Student: What is the starting design, and how does it sit on its target?

Tutor: It is a 66-residue minibinder against a bacterial GIY-YIG domain-containing protein. All structures and binding changes here are computed, and none is confirmed by measurement.

Target sequence: MAAKSKPAGKKDKSAPWMLYLLRCTDLSLYTGITNNLARRFQMHQNGKASRYTRTRRPVELCYSEICGSRAQALVRECAVKAYSREKKEKLILAPQHRPASPATARTPSF

Starting binder: SIEEQIKILKRMISSKYSEEEKLKIALKFIEEYKEDLDEFEEHPGQLIEDAEVFFEDNGVPYIILN

Computed backbone of the complex, before any changes:
């Protein structure tokens, strides 16, 4: 039996690409994508990732979703960056991010 | 590749630096961000954002590519 080892083609991809939102200390939202969310979040908190978040630390990871491939994540990043603030806030409140129960269901304060 | 990442970094650095100085600065970035190089290869926009922070921390004038 002759077994020839061939080099595999290109390296297989690592973890799936994700889109994420960070809540900054000024309450603004930063949109990013990554294939290593834990590392990238720490880079933001350490002030090494983006000028935007560096001056607005501490940041909170308030939303993430799996996009799949790099190409899918790039498309999703572009779409979410174009969302209004209200639409981004609706993403954060989606069922996959279920915080502890809200305090009470009342009309919002202005 | 790392070579392509170095080319991007050098294009960001102010033209008042010599090519030798640009290379030294770019290599310092590569060493400091060595754990992120695989992600930069797949997402050059992330490379650019992190590089801006690095250049500011090191007092290196740069241009914005995006």
């Amino acid at each position: 039996m002759a077994a020839k080892s061939k080099p595999a083609g290109k390296k297989d991809k690592s973890a799936p690409w994700m889109l994420y939102l960070l809540r900054c200390t000024d309450l603004s939202l930063y949109t990013g994508i990554t294939n290593n969310l834990a590392r990238r979040f720490q880079m933001h908190q350490n002030g090494k990732a983006s000028r935007y978040t560096r001056t607005r630390r501490p940041v909170e990871l308030c939303y993430s979703e799996i996009c799949g491939s790099r190409a899918q994540a790039l498309v999703r990043e572009c779409a979410v960056k174009a969302y209004s603030r209200e639409k981004k806030e609706k993403l954060i409140l989606a069922p996959q991010h279920r915080p502890a129960s809200p305090a009470t269901a009342r009309t919002p304060s202005f | 590749s790392i070579e392509e990442q170095i080319k991007i970094l050098k294009r960001m650095i102010s033209s008042k630096y010599s090519e030798e100085e640009k290379l030294k600065i770019a290599l310092k970035f590569i060493e400091e961000y060595k754990e992120d190089l695989d992600e930069f290869e797949e997402h050059p926009g992330q490379l650019i954002e992190d590089a801006e922070v690095f250049f500011e921390d090191n007092g290196v004038p740069y241009i914005i590519l995006n």

The binder presents its second and third helices. Its acidic E35, D36, E39, D50, E52, E56 and D57 pair with the target's R39, R40, R51 and R54. Binder Y33 rests against target M43 and K48, while binder E42 and H43 meet target W17.

Student: Imagine a first step that makes only the replacement V53D. How does affinity compare?

Tutor: Predicted affinity is far lower. Binder V53, in the third helix, nestles among target K48, S50, R51 and R54, and with aspartate no reliable pose emerges. Despite the positive neighbours, this spot probably suits a nonpolar group, since burying a carboxylate means stripping away its water. The starting design remains the parent sequence.

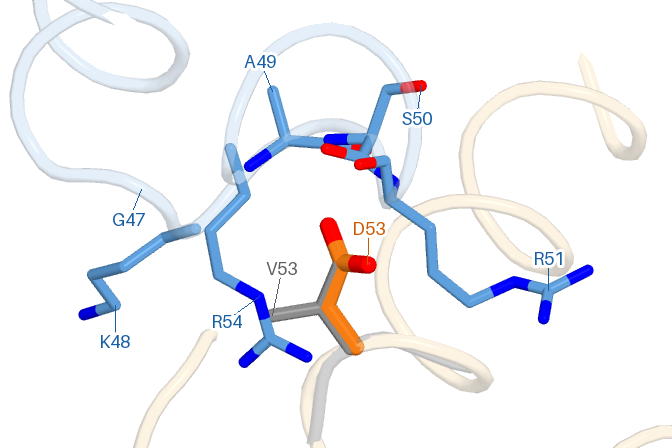
V53D overlaid on the parent pose near target K48, S50, R51 and R54, with the old side chain gray, the new one orange and target residues blue. These views use one predicted model apiece and draw its polar contacts as dashes; the text goes by what most predictions agree on, which may be fewer bonds.

Student: Is binding better after E56M?

Tutor: No, it is predicted to be much worse. Binder E56, further along that helix, forms salt bridges with target R51 and R54. Methionine cannot make those, which may contribute to the variant finding no convincing placement. E56 stays.

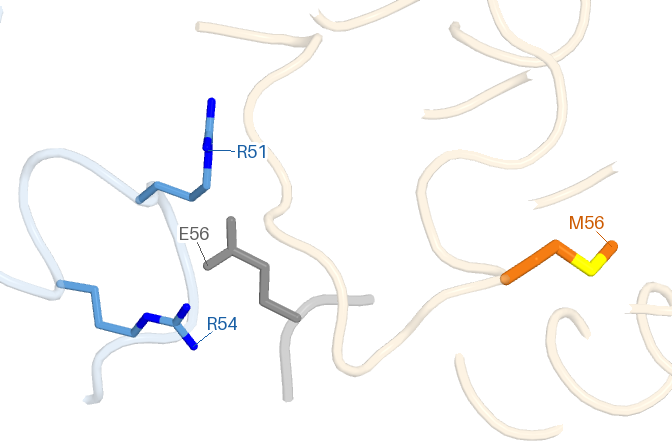
E56M overlaid on the parent pose beside target R51 and R54.

Student: Does the D50T variant hold on more tightly?

Tutor: Yes, according to the prediction. Binder D50, also in the third helix, has a salt bridge with target R40 and leans on A49. Threonine hydrogen-bonds to both R40 and the A49 backbone, plausibly because its hydroxyl can donate as well as accept. Binder Q46 and E49 gain hydrogen bonds to the target's I33 backbone and S50 respectively, though binder D36 loses its bridge to R40. D50T enters the parent sequence.

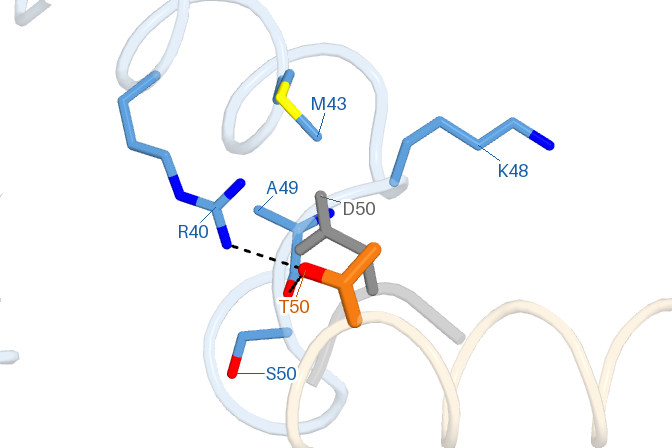
D50T among target R40, M43, K48, A49 and S50.

Student: Does G45S make it a weaker binder?

Tutor: Yes, far weaker in the model, with no dependable pose. Binder G45, in the third helix, has no lasting target contact, so contacts don't explain this. Perhaps the binder's own fold leaves no room for a side chain. Glycine stays.

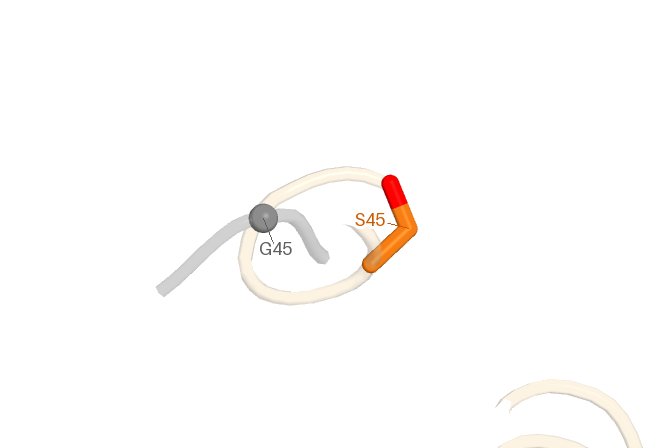
G45S overlaid on the parent pose, with no target residue close enough to draw.

Student: Would E42D/E49D/Y62H lose grip?

Tutor: Yes, its predicted grip loosens sharply, and it is dropped. In the parent sequence, binder E42 lies against target W17 and R70, binder E49 hydrogen-bonds to target Y30 and S50, and binder Y62 grazes target R51. The variant has no clear pose. The shorter aspartates may fall short of their partners, but no single replacement can be blamed.

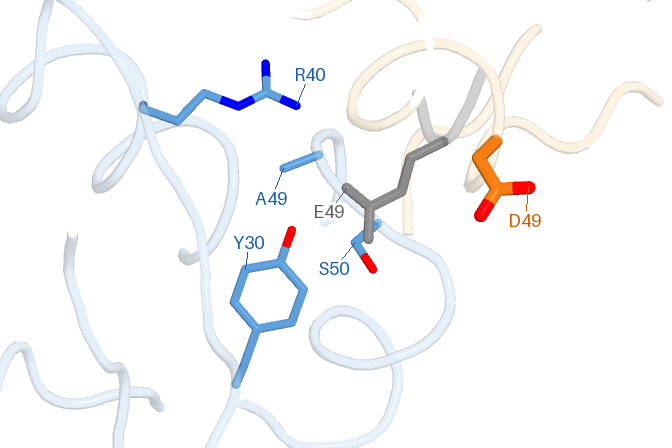
E49D overlaid on the parent pose near target Y30, R40, A49 and S50.

Student: Picture the parent sequence with only E52R. How does affinity compare?

Tutor: Predicted affinity is roughly unchanged. Binder position 52, in the third helix, lies against target R51 either way, though arginine brings like charges together. Binder D36 regains its bridge to target R40, which might offset that. E52 is retained.

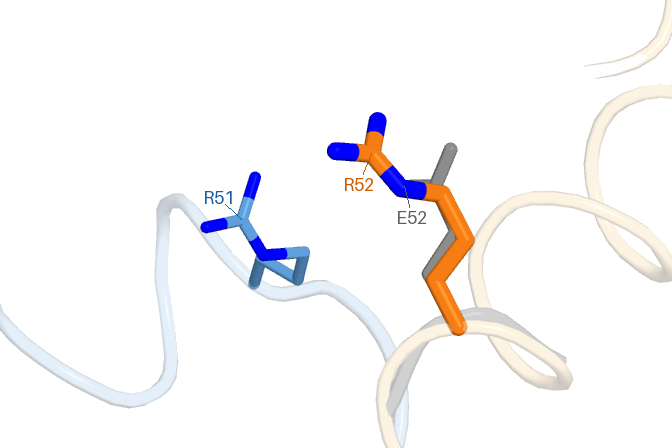
E52R beside target R51.

Student: Is binding better after I64V?

Tutor: No, the prediction is far worse, and the pose becomes uncertain. Binder I64, in the terminal loop, only brushes target R51, so its contacts hardly explain such a cost for one methyl group. It may support the binder's own packing, and it stays.

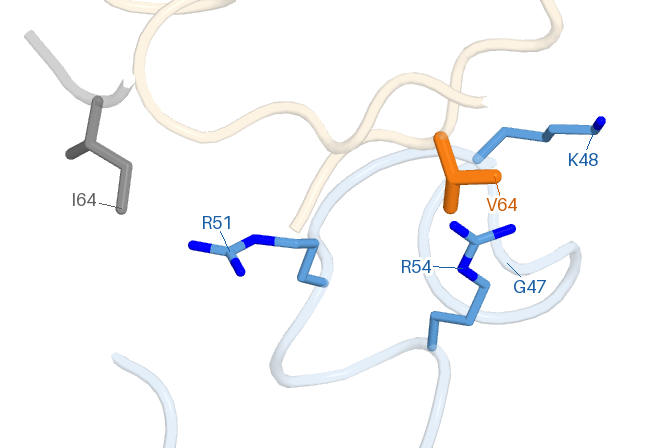
I64V overlaid on the parent pose near target G47, K48, R51 and R54.

Student: Does E32K/E49V/V53A hold on more tightly?

Tutor: No, its modelled grip is far looser, with no settled pose. Binder E32 skims target K48, so lysine there might be repelled. Valine cannot make binder E49's side-chain hydrogen bonds to target Y30 and S50, and alanine fills less of binder V53's niche. Any of these could contribute, and none is kept.

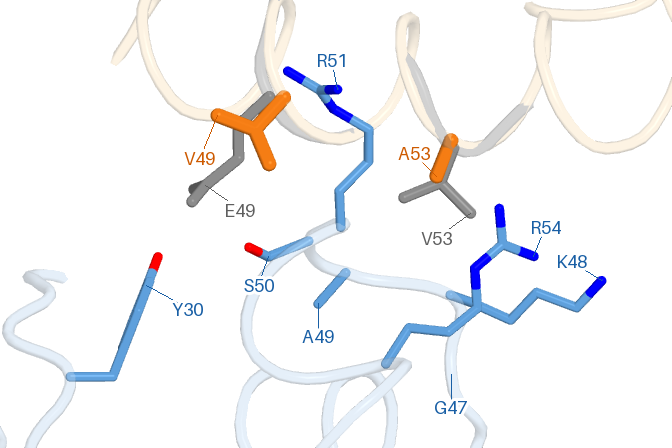
V53A and E49V overlaid on the parent pose near target Y30, K48, S50, R51 and R54.

Student: Does Q5I weaken binding?

Tutor: No, binding is predicted to be stronger. Binder position 5 is in the first helix, and neither residue keeps contact with the target. Isoleucine might steady the fold, but the interface offers no explanation. Q5I is carried forward.

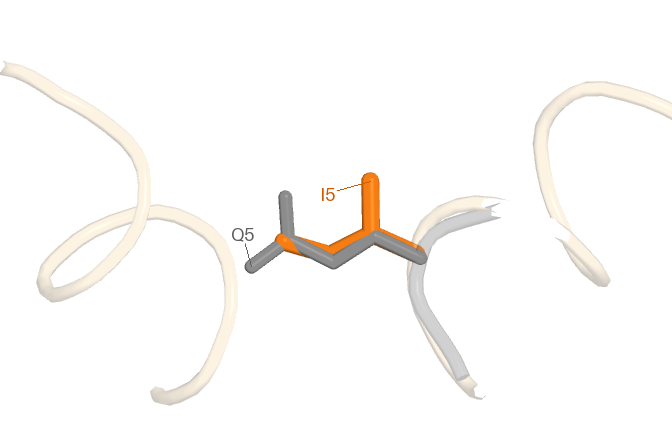
Q5I, with no target residue near enough to show.

Student: Would E35K lose grip?

Tutor: No, the computed grip stays about the same. Binder E35, in the second helix, gives up its salt bridge with target R39, and lysine lies against that arginine despite their like charges. The bridge seems dispensable, perhaps because water screens it. The parent sequence keeps E35.

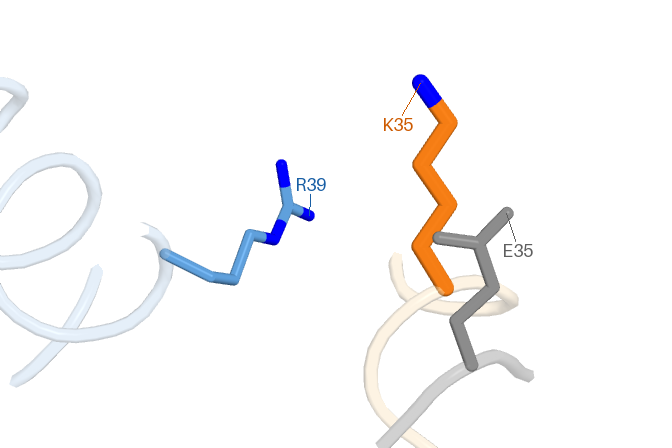
E35K beside target R39.

Student: Suppose the next step is T50N alone. What happens to affinity?

Tutor: It is predicted to fall steeply. Binder T50 hydrogen-bonds to target R40 and the A49 backbone, while the asparagine variant has no trustworthy pose. Asparagine can also donate and accept, so that ability is not enough. Since threonine outperforms aspartate too, its compact, branched shape probably matters. T50 stays.

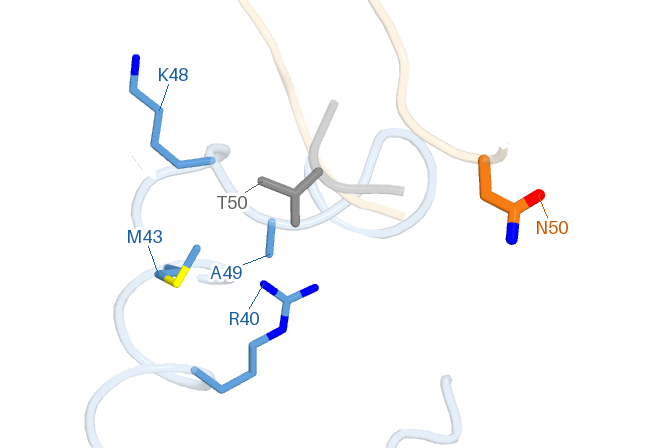
T50N overlaid on the parent pose near target R40, M43, K48 and A49.

Student: Is binding better after V53L?

Tutor: No, it is computed to be much worse. Leucine still touches target K48, S50, R51 and R54, and binder E32 gains a bridge to K48. But binder Y33 and T50 lose hydrogen bonds to the backbone of target K48 and A49, and binder E49 no longer rests on target Y30. The extra bulk may push the binder off that loop, so being nonpolar is insufficient. Valine stays.

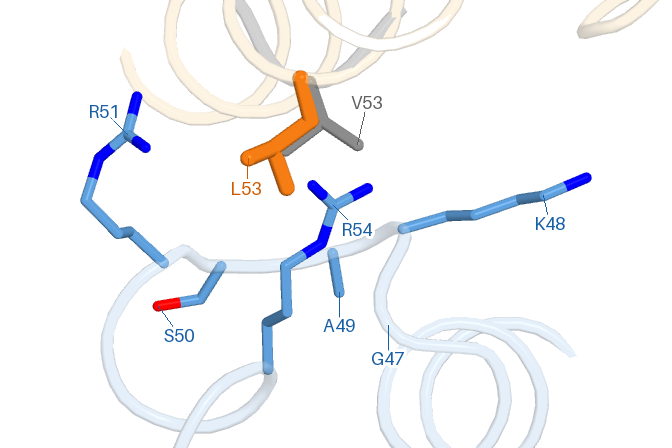
V53L among target K48, S50, R51 and R54, with the old binder overlaid on the new pose.

Student: Does E56R hold on more tightly?

Tutor: No, its predicted grip loosens. The binder's bridges from position 56 to target R51 and R54 give way to a like-charge contact with R51. Around target R40, binder D36 and E39 gain bridges while E49 and T50 lose their bonds. Arginine and methionine both lose, suggesting the acid matters, but charge cannot explain why neutral methionine fares worse. E56 remains.

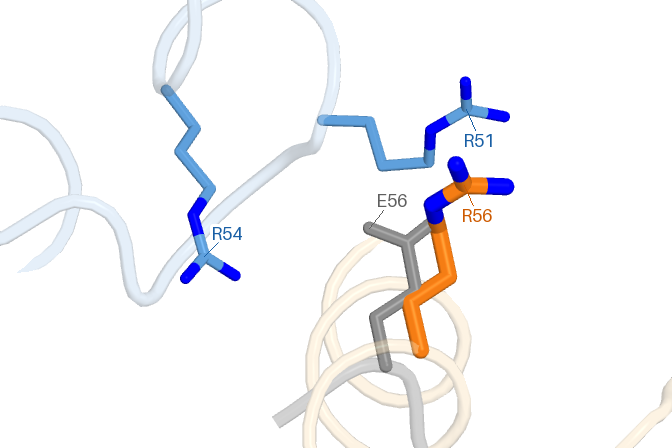
E56R beside target R51 and R54.

Student: Does E39M make it a weaker binder?

Tutor: Yes, weaker by prediction. Binder E39, in the second helix, lies on target W17 and T34 and hydrogen-bonds to T34. Methionine keeps that packing and also touches R40, but loses the hydrogen bond. Extra packing apparently cannot replace the polar link, and E39 stays.

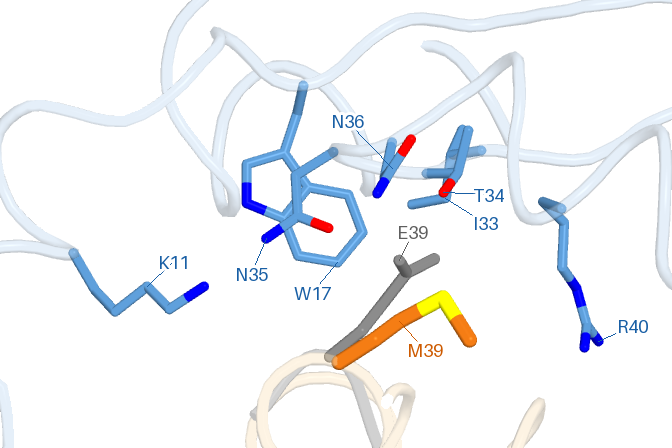
E39M near target W17, T34, N35 and R40.

Student: Would Q46N/I48K/I63V lose grip?

Tutor: No, its grip is expected to tighten. Binder N46, in the third helix, does what glutamine does, hydrogen-bonding to the target's I33 backbone and resting on R40. Binder positions 48 and 63 make no lasting target contact before or after. Binder E39 gains a hydrogen bond to the target's N35 backbone, perhaps reflecting a closer fit. Credit cannot be divided, and all the replacements join the parent sequence.

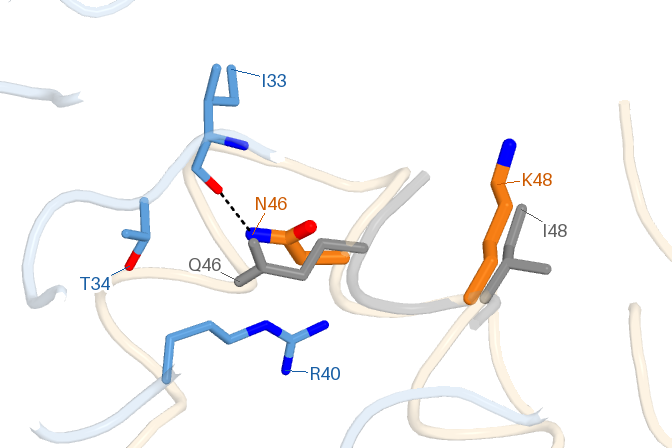
Q46N and I48K, shown with target I33, T34 and R40.

Student: Imagine H43N/V53I/E56R. How does its affinity compare?

Tutor: Predicted affinity is far lower. At binder loop position 43, asparagine still touches target W17 and I33 but lacks histidine's hydrogen bond to E77. Binder I53 keeps valine's neighbours, and binder R56 swaps a bridge for like charge beside target R51. Binder Y33, E39 and E49 also lose hydrogen bonds. E56R is already unfavorable alone, and isoleucine may crowd the loop as leucine seems to, but their shares are unknown. None is kept.

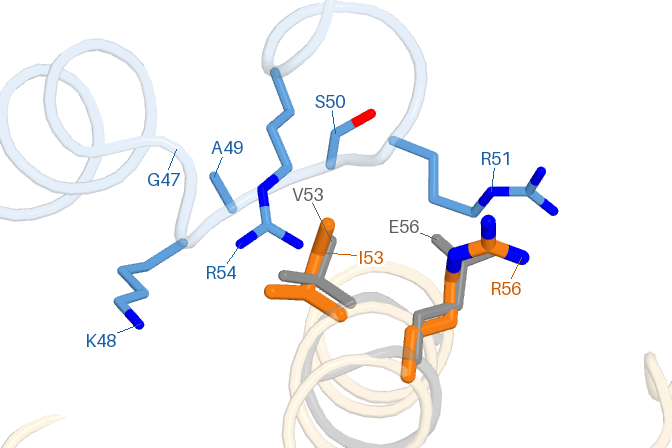
V53I and E56R near target K48, S50, R51 and R54.

Student: Is binding better after E39Y/E49H/E52G?

Tutor: No, it is predicted to be far worse, with no credible pose, so the parent sequence stands. This removes the binder glutamates that engage target T34 and N35 (E39), Y30, S50 and R40 (E49), and R51 (E52). Glycine may also loosen the helix. These effects cannot be separated.

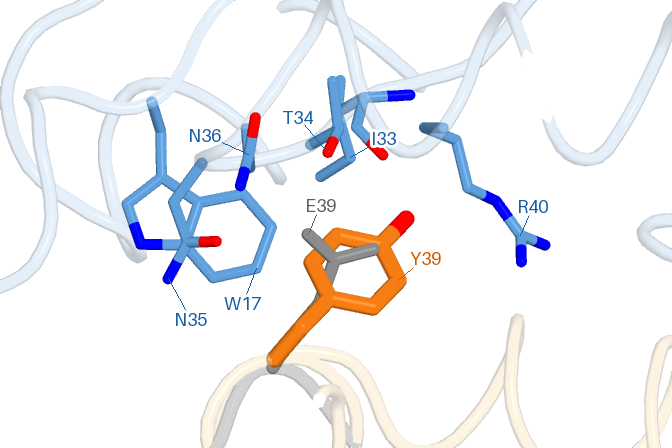
E39Y overlaid on the parent pose near target W17, T34, N35 and R40.

Student: Which design comes out best overall?

Tutor: The one carrying Q5I/Q46N/I48K/D50T/I63V, which has a confidently modelled interface and far better predicted binding than the start.

Final binder: SIEEIIKILKRMISSKYSEEEKLKIALKFIEEYKEDLDEFEEHPGNLKETAEVFFEDNGVPYVILN

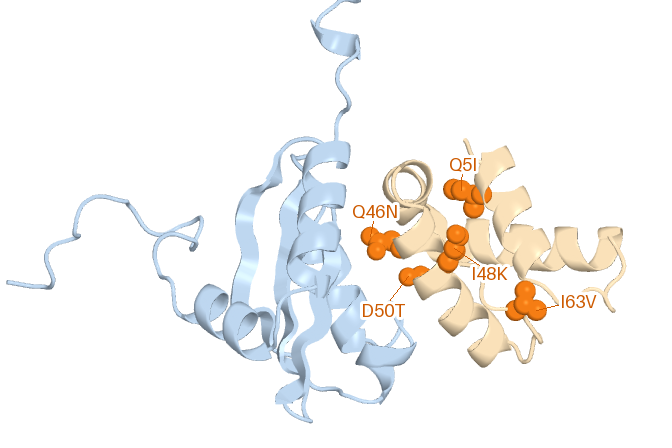
The final complex, with the target pale blue, the binder pale orange and side chains that differ from the start as orange spheres.

Student: So what does this target want from a binder?

Tutor: The predictions favor a close fit against the target's loop from K48 to S50, with valine at binder position 53, threonine at 50 and Y33 bonding to the backbone. Around that, they favor binder glutamates at 56, facing target R51, and at 39, bonding to target T34. Binder E49 and H43 look worth keeping for their polar links, though they change only in combinations, and N46 suits the site beside target I33 and R40.

Although the target face is rich in arginine, not every acid is needed: binder positions 35 and 52 each tolerate charge reversal. The predictions argue against aspartate or leucine at binder position 53, asparagine at 50, and giving up the glutamate at 39 or 56. They also favor keeping binder G45 and I64, where small changes are costly despite little or no contact with the target.